Nanobody designs against a Rosistilla BON domain protein

Target, the BON domain protein from Rosistilla: MITETFATQIDNEPLQIRVDSVIRQHPHLRGMGIRPHAEGQNVVLSGTVRSYFIKQMAQEAVRSVPGADRVDNQIEVHW

Starting nanobody, numbered sequentially along the chain: EVQLVESGGGVVQPGGSLRLSCVASRITVSDNDMAWYRQTPGNQRDWLATILSSGSLEYADSVKGRFTVSRDNAKNTVYLQMNSLRPEDTALYYCRDLTDDYWGQGTLVTVSS

Predicted starting complex, target first:
């Protein structure tokens, strides 16, 4: 596993803050309109992107966050 | 650029109280989600409290009941009121703009006899 080094790991930080930070700080995901929503240990990804590559990168970035046990990737891909 | 300047840190005895201030520039604190963190040497930062732009408050279990976050919109300032301080509260305290992801420089709190 390649761990992203852009986000600070803060053990007690609510999952919502952590996943928001990972998306905002990721060089390929920031500014793309990706909206993570955490509930418990589940993260739902929403938004519209222009490539499946970006959709997959968002899922992998959030999966690397401790406490994100499940990722439901609802990002839509529109050209 | 957004600037956050924390102040109010110092040396206080166990059981004491201290109020930290975070003065913001180039953002409006009432429009942003703001949070407080702390860090001890060699360790990760700990999240303490969040005040959402709506005014809703969240606290870490370790500080709930002892720490209170508030803001003064006229002064564009977020506060952290810390009561019943203990030696383990000794840390560098940071303000963070969660909306734009900016950090302040930190203010040092030392709780010691």
């Amino acid at each position: 596993m390649i761990t992203e080094t852009f986000a600070t790991q803060i053990d007690n930080e609510p999952l919502q803050i952590r996943v928001d930070s990972v998306i905002r700080q990721h060089p390929h995901l920031r500014g793309m309109g990706i909206r993570p929503h955490a509930e418990g240990q589940n993260v739902v990804l929403s938004g519209t992107v222009r490539s499946y590559f970006i959709k997959q990168m968002a899922q992998e970035a959030v999966r690397s966050v401790p406490g994100a046990d499940r990722v439901d990737n609802q990002i839509e891909v529109h050209w | 650029e957004v600037q956050l300047v924390e102040s109010g840190g110092g040396v206080v005895q166990p059981g004491g109280s201290l109020r930290l201030s975070c003065v913001a520039s180039r953002i409006t604190v009432s429009d942003n989600d703001m949070a407080w963190y702390r860090q001890t040497p060699g360790n990760q930062r700990d999240w303490l409290a969040t005040i959402l732009s709506s005014g809703s408050l969240e606290y870490a279990d370790s500080v709930k009941g002892r720490f209170t976050v508030s803001r003064d919109n006229a002064k564009n300032t977020v506060y952290l009121q810390m009561n019943s301080l203990r030696p383990e509260d000794t840390a560098l305290y940071y303000c963070r703009d969660l909306t734009d992801d900016y950090w302040g420089q930190g203010t040092l709190v030392t709780v010691s006899s």

All structures were computed, and every statement about binding is a prediction from a modelled interface, not a measurement.

Candidate 1. Tyrosine went in place of Leu98 in CDR3 of the starting nanobody, which had no reliable binding pose. The swap was predicted to impair binding and was dropped. The variant found no reliable pose either, so contacts could not explain the difference.

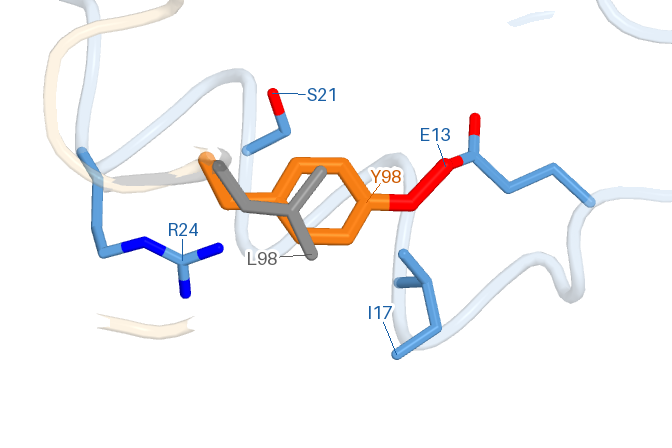
Tyrosine in place of Leu98 near target Glu13, Ile17, Ser21 and Arg24, with the old binder laid onto the new pose (old side chain gray, new orange, target residues blue). In every panel, a dashed line is a polar contact in that particular model; some don't hold up in repeat predictions, and the text doesn't count them.

Candidate 2. The still unplaced starting nanobody received tryptophan in place of Leu52 (CDR2) and asparagine in place of Thr99 (CDR3). It was predicted to bind far more tightly and became the working design. Trp52 lay against Gln16 and Ile17 on a target helix, while Asn99 grazed the target's Arg24. The broad indole ring may have anchored the pose, though neither swap was tested alone.

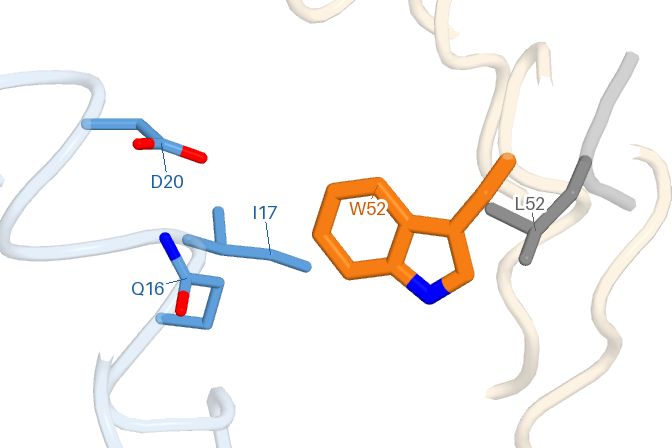
Tryptophan in place of Leu52, with target Gln16, Ile17 and Asp20.

Candidate 3. Lysine went in place of Asn99, which brushed the target's Arg24, and glutamate in place of Asp101 (CDR3), which hydrogen-bonded to its Gln25. The pair was expected to reduce affinity and was not kept. Lys99 made a backbone hydrogen bond to Arg24, and Glu101 bonded to target Ser21 and Gln25. Placing a positive lysine beside an arginine may have outweighed those additions.

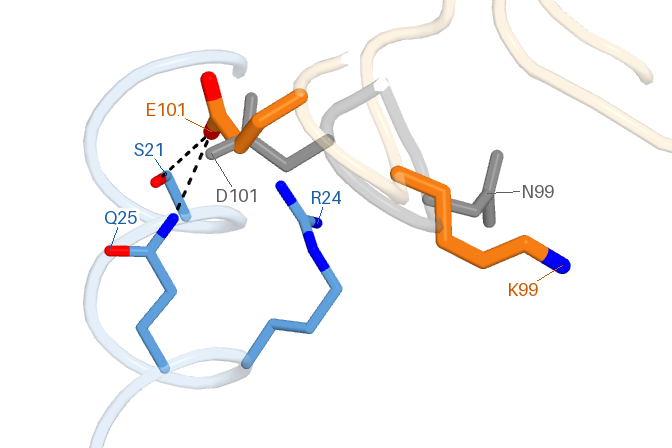
Lysine in place of Asn99 and glutamate in place of Asp101, with target Ser21, Arg24 and Gln25.

Candidate 4. This had arginine in place of Glu58 (CDR2), asparagine in place of Asp100 (CDR3) and glycine in place of Asp101. Glu58 had rested on target Pro14 and Asp101 had bonded to target Gln25, while Asp100 had no lasting contact. Predicted binding was much weaker, and the working design stayed. No reliable pose remained, perhaps because two contacting side chains changed at once.

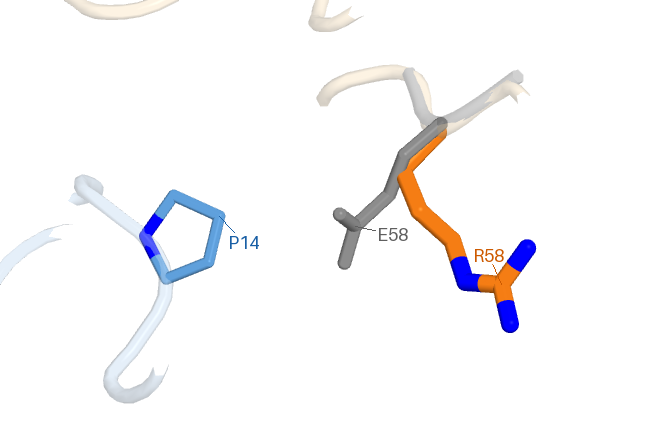
Arginine in place of Glu58 near target Pro14, with the variant laid onto the earlier design's pose.

Candidate 5. The swaps were tryptophan in place of Thr50 (CDR2), isoleucine in place of Leu98 and asparagine in place of Asp100. Thr50 had skimmed the target's Ile17, Leu98 had packed against it, and Asp100 had no steady partner. Together they were predicted to impair binding severely and were discarded. The nanobody could no longer be placed with confidence; tryptophan may have crowded the space around Ile17.

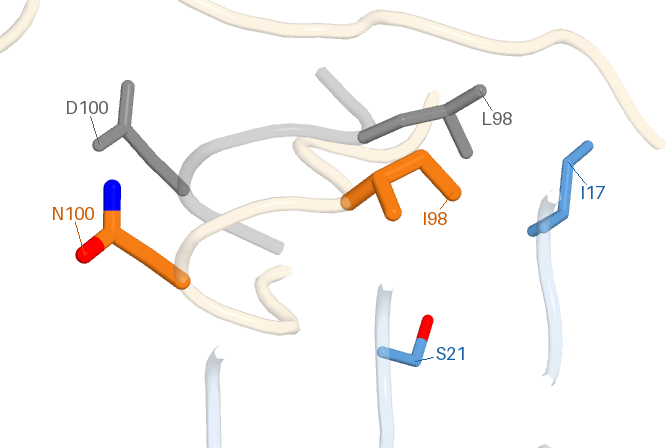
Isoleucine in place of Leu98 and asparagine in place of Asp100, with target Ile17 and Ser21.

Candidate 6. The only swap was isoleucine in place of Leu98, which sat against the target's Ile17. This candidate was predicted to bind more weakly, so leucine stayed. Ile98 still reached Ile17, but the nanobody's framework Tyr37 lost its packing against target Glu13. Branching closer to the backbone probably altered how the two surfaces fitted.

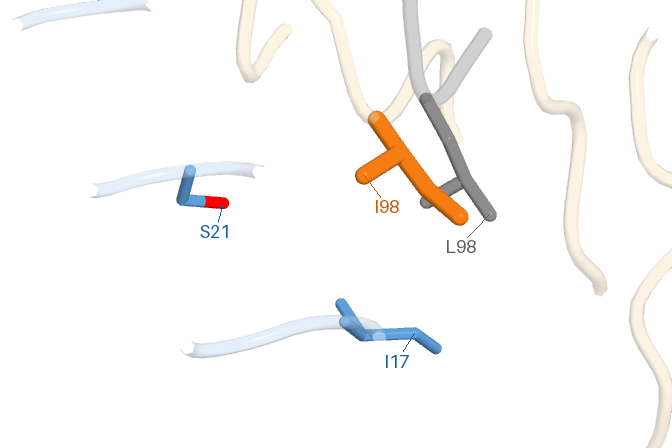
Isoleucine in place of Leu98, with target Ile17 and Ser21.

Candidate 7. Phenylalanine went in place of Trp52, alanine in place of Leu98 and tyrosine in place of Asp100. Trp52 had covered target Gln16 and Ile17, Leu98 had met Ile17, and Asp100 had no stable contact. The set was expected to reduce affinity and was dropped. Phe52 kept both partners, Ala98 only grazed target Ile17 and Ser21, and Tyr100 lay against target Arg24 and Gln25. The pose shifted: the nanobody's Asp31 and Asn32 gained hydrogen bonds to Arg24 and its Asp33 met target Asp20, but its Trp47 left Ile17 and Asp101 lost its bond to Gln25. The new contacts apparently did not make up for thinner cover of Ile17.

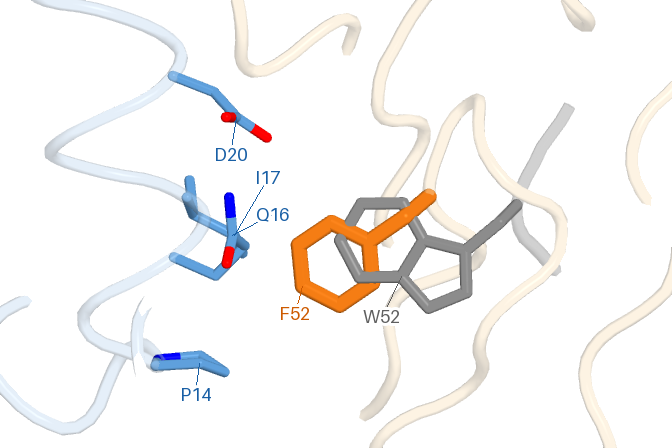
Phenylalanine in place of Trp52, with target Pro14, Gln16, Ile17 and Asp20.

Candidate 8. Methionine in place of Glu58, which touched target Pro14, came with arginine in place of Asp101, the hydrogen-bond partner of target Gln25. Expected affinity fell sharply, and neither was kept. Both new residues packed against the same partners, but the hydrogen bond was gone. A positive charge near the target's Arg24 may also have been unfavorable.

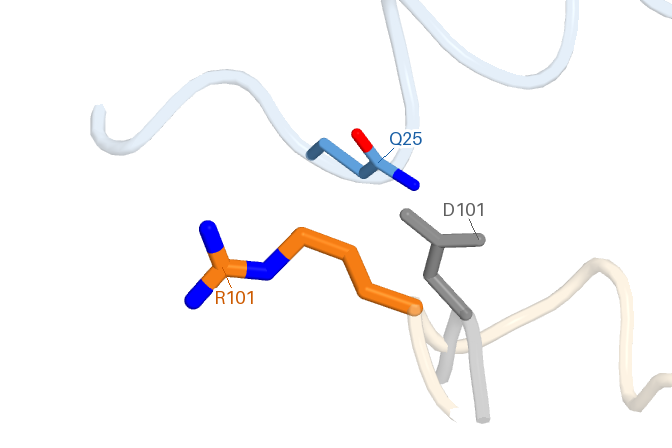
Arginine in place of Asp101 beside target Gln25, with the old binder laid onto the new pose.

Candidate 9. This carried aspartate in place of Glu58, lysine in place of Arg96 (CDR3) and aspartate in place of Leu98. The old residues had, respectively, touched the target's Pro14, formed a salt bridge with its Glu13 and packed against its Ile17. The candidate was predicted to bind far more weakly and was set aside. It had no dependable pose. A carboxylate against hydrophobic Ile17 was a plausible cause, and lysine may not have reproduced arginine's bridge.

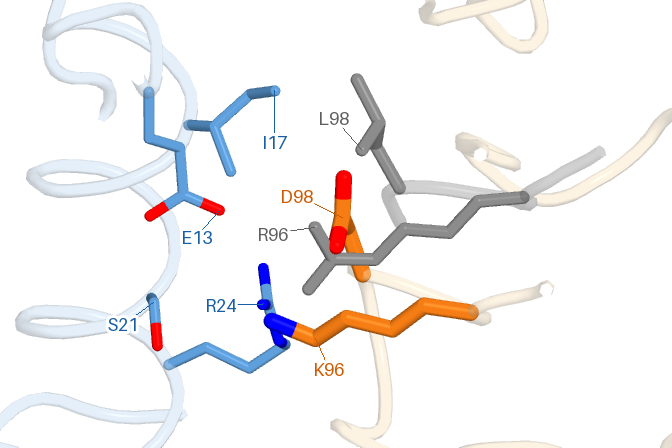
Aspartate in place of Leu98 and lysine in place of Arg96, with target Glu13, Ile17, Ser21 and Arg24.

Candidate 10. Asparagine went in place of Asp101, which hydrogen-bonded to the target's Gln25. This single swap was predicted to improve binding and joined the working design. Asn101 kept the bond and also packed against Gln25. A neutral amide can both donate and accept hydrogen bonds, and it probably cost less to shield from water than a carboxylate.

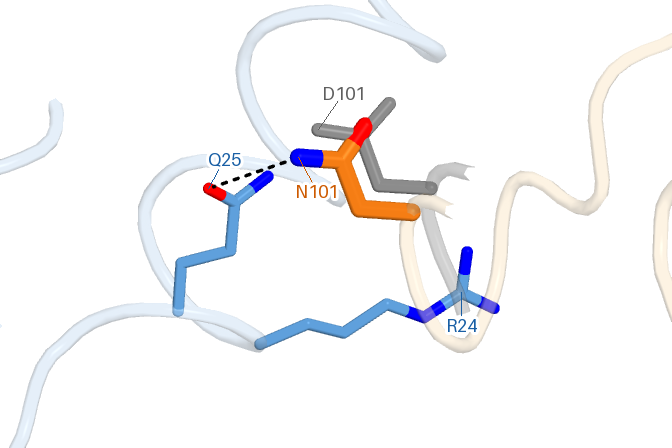
Asparagine in place of Asp101, with target Arg24 and Gln25.

Candidate 11. The swaps were glutamine in place of Asp33 (CDR1) and tyrosine in place of Arg96. Asp33 had formed a salt bridge with target Arg24 while lying near the like-charged target Asp20, and Arg96 had paired with target Glu13. A large loss of affinity was expected, so both were rejected. No convincing pose emerged, suggesting that the two salt bridges together mattered more than any repulsion from Asp20.

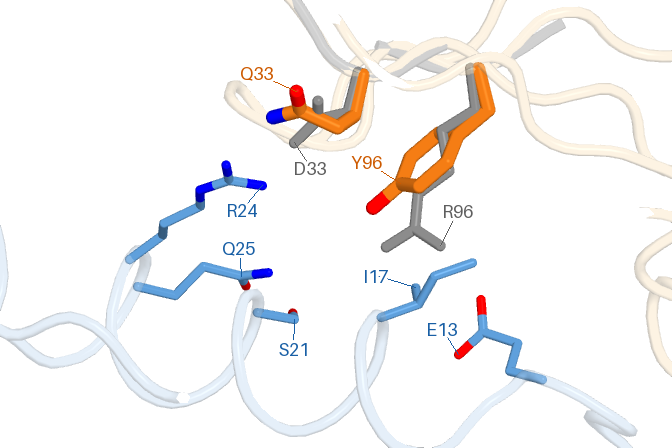
Tyrosine in place of Arg96 and glutamine in place of Asp33 near target Glu13, Ile17, Ser21, Arg24 and Gln25, with the variant laid onto the earlier design's pose.

Candidate 12. Alanine went in place of Thr28 (CDR1), valine in place of Thr50 and threonine in place of Leu57 (CDR2). Only Thr50 had a contact, a light one with the target's Ile17. The combination was expected to enhance affinity, and all three were carried forward. Val50 now packed against Ile17, while Ala28 and Thr57 made no steady contact. Trading a hydroxyl for a methyl beside a hydrophobic residue was the likeliest explanation, though that swap was not isolated.

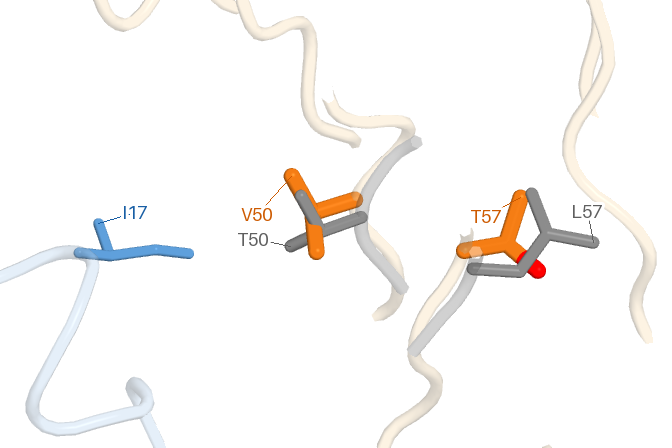
Valine in place of Thr50 and threonine in place of Leu57, with target Ile17.

Candidate 13. Glycine went in place of Asn99, which by now lay against the target's Arg24. Binding was predicted to weaken, and asparagine stayed. Gly99 hardly reached Arg24, so the lost side-chain contact, or a looser loop, probably accounted for it.

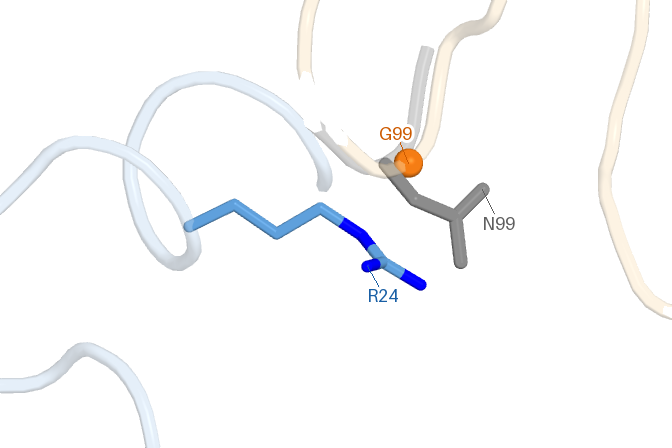
Glycine in place of Asn99, with target Arg24.

Candidate 14. This had threonine in place of Val50 and isoleucine in place of Trp52, both of which packed against target Ile17, with Trp52 also covering target Gln16. The pair was predicted to impair binding greatly and was dropped. Thr50 merely brushed Ile17, and Ile52 held no steady contact. Since threonine had been tolerated earlier, losing the aromatic ring probably did more of the damage.

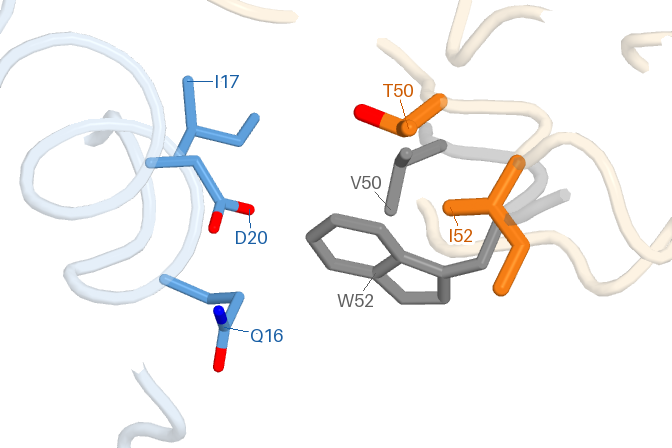
Isoleucine in place of Trp52 and threonine in place of Val50, with target Gln16, Ile17 and Asp20.

Candidate 15. CDR3 received isoleucine in place of Arg96, phenylalanine in place of Leu98 and leucine in place of Asn99. Arg96 had bridged to target Glu13, Leu98 had packed against target Ile17 and made a backbone hydrogen bond to target Arg24, and Asn99 had rested on Arg24. Much weaker binding was predicted, leaving the working design unchanged. The pose became unreliable, perhaps because hydrophobic side chains could not satisfy the two charged partners.

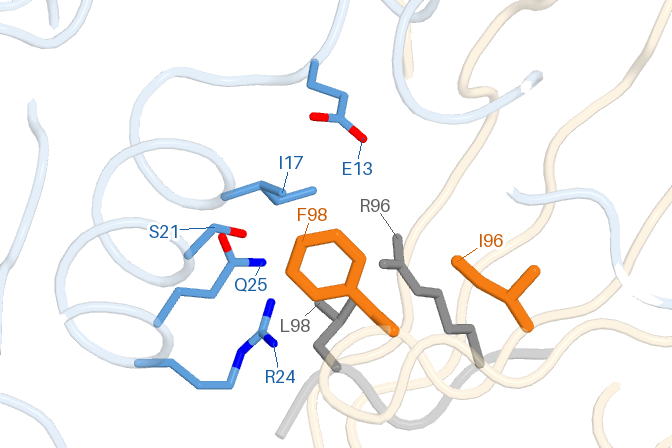
Phenylalanine in place of Leu98 and isoleucine in place of Arg96, with target Glu13, Ile17, Ser21, Arg24 and Gln25.

Candidate 16. Aspartate went in place of Asn101, which at this stage packed against the target's Gln25 without a hydrogen bond. The swap was expected to reduce affinity and was not kept. Asp101 did hydrogen-bond to Gln25 but lost the packing, again suggesting that a neutral amide suited this spot better.

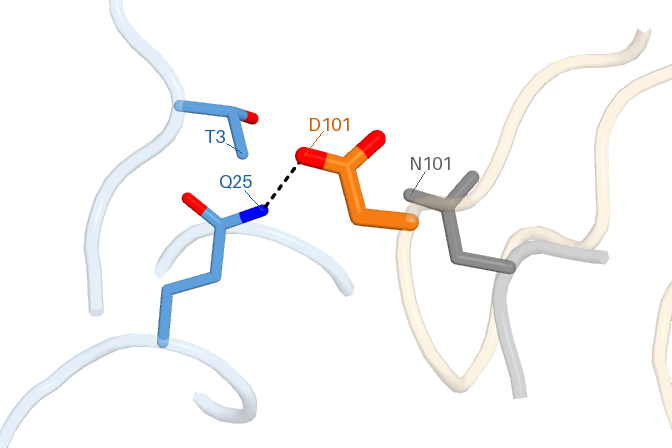
Aspartate in place of Asn101, with target Thr3 and Gln25.

Candidate 17. Isoleucine in place of Val50, which lay against target Ile17, was paired with glutamate in place of Asn99, which lay against target Arg24. This candidate was predicted to bind much more weakly and was discarded. Both contacts persisted, and Glu99 even added a salt bridge to Arg24, so the contacts did not explain the result.

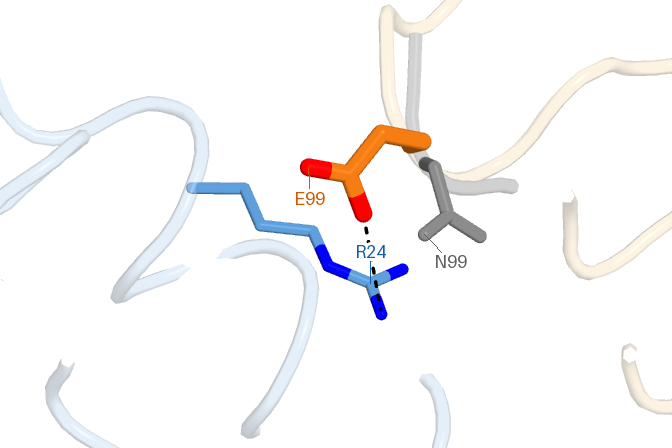
Glutamate in place of Asn99, with target Arg24.

The best design overall was candidate 12, which carried Ala28, Val50, Trp52, Thr57, Asn99 and Asn101. It had a confidently modelled interface and was predicted to bind far more tightly than the starting nanobody.

Final sequence: EVQLVESGGGVVQPGGSLRLSCVASRIAVSDNDMAWYRQTPGNQRDWLAVIWSSGSTEYADSVKGRFTVSRDNAKNTVYLQMNSLRPEDTALYYCRDLNDNYWGQGTLVTVSS

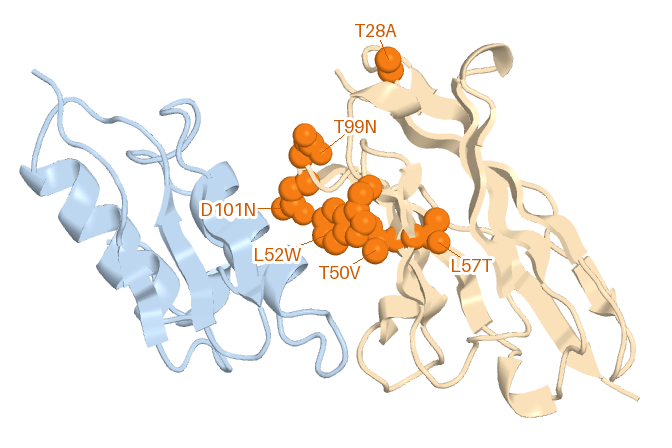
The final complex, with the target in pale blue, the nanobody in pale orange and side chains that differ from the start as orange spheres.

The predictions favored a hydrophobic cluster around the target's helical Ile17, made of the nanobody's Trp47, Val50, Trp52 and Leu98. Position 52 did best with a large aromatic ring, 50 with a small nonpolar side chain, and 98 with leucine, where even isoleucine fell short. Salt bridges flanked this cluster, from nanobody Arg96 to target Glu13 and from nanobody Asp33 to target Arg24. Asparagines at 99 and 101 were favored against the target's Arg24 and Gln25. Framework residues Tyr37, Gln44 and Trp47, never swapped, held the target loop from Gln9 to Pro14.

The predictions argued against replacing Arg96 or Glu58, putting anything larger than valine at 50, or placing charges at 98, 99 or 101, although most of that evidence came from combined swaps. An added hydrogen bond or salt bridge was not enough by itself to improve predicted binding.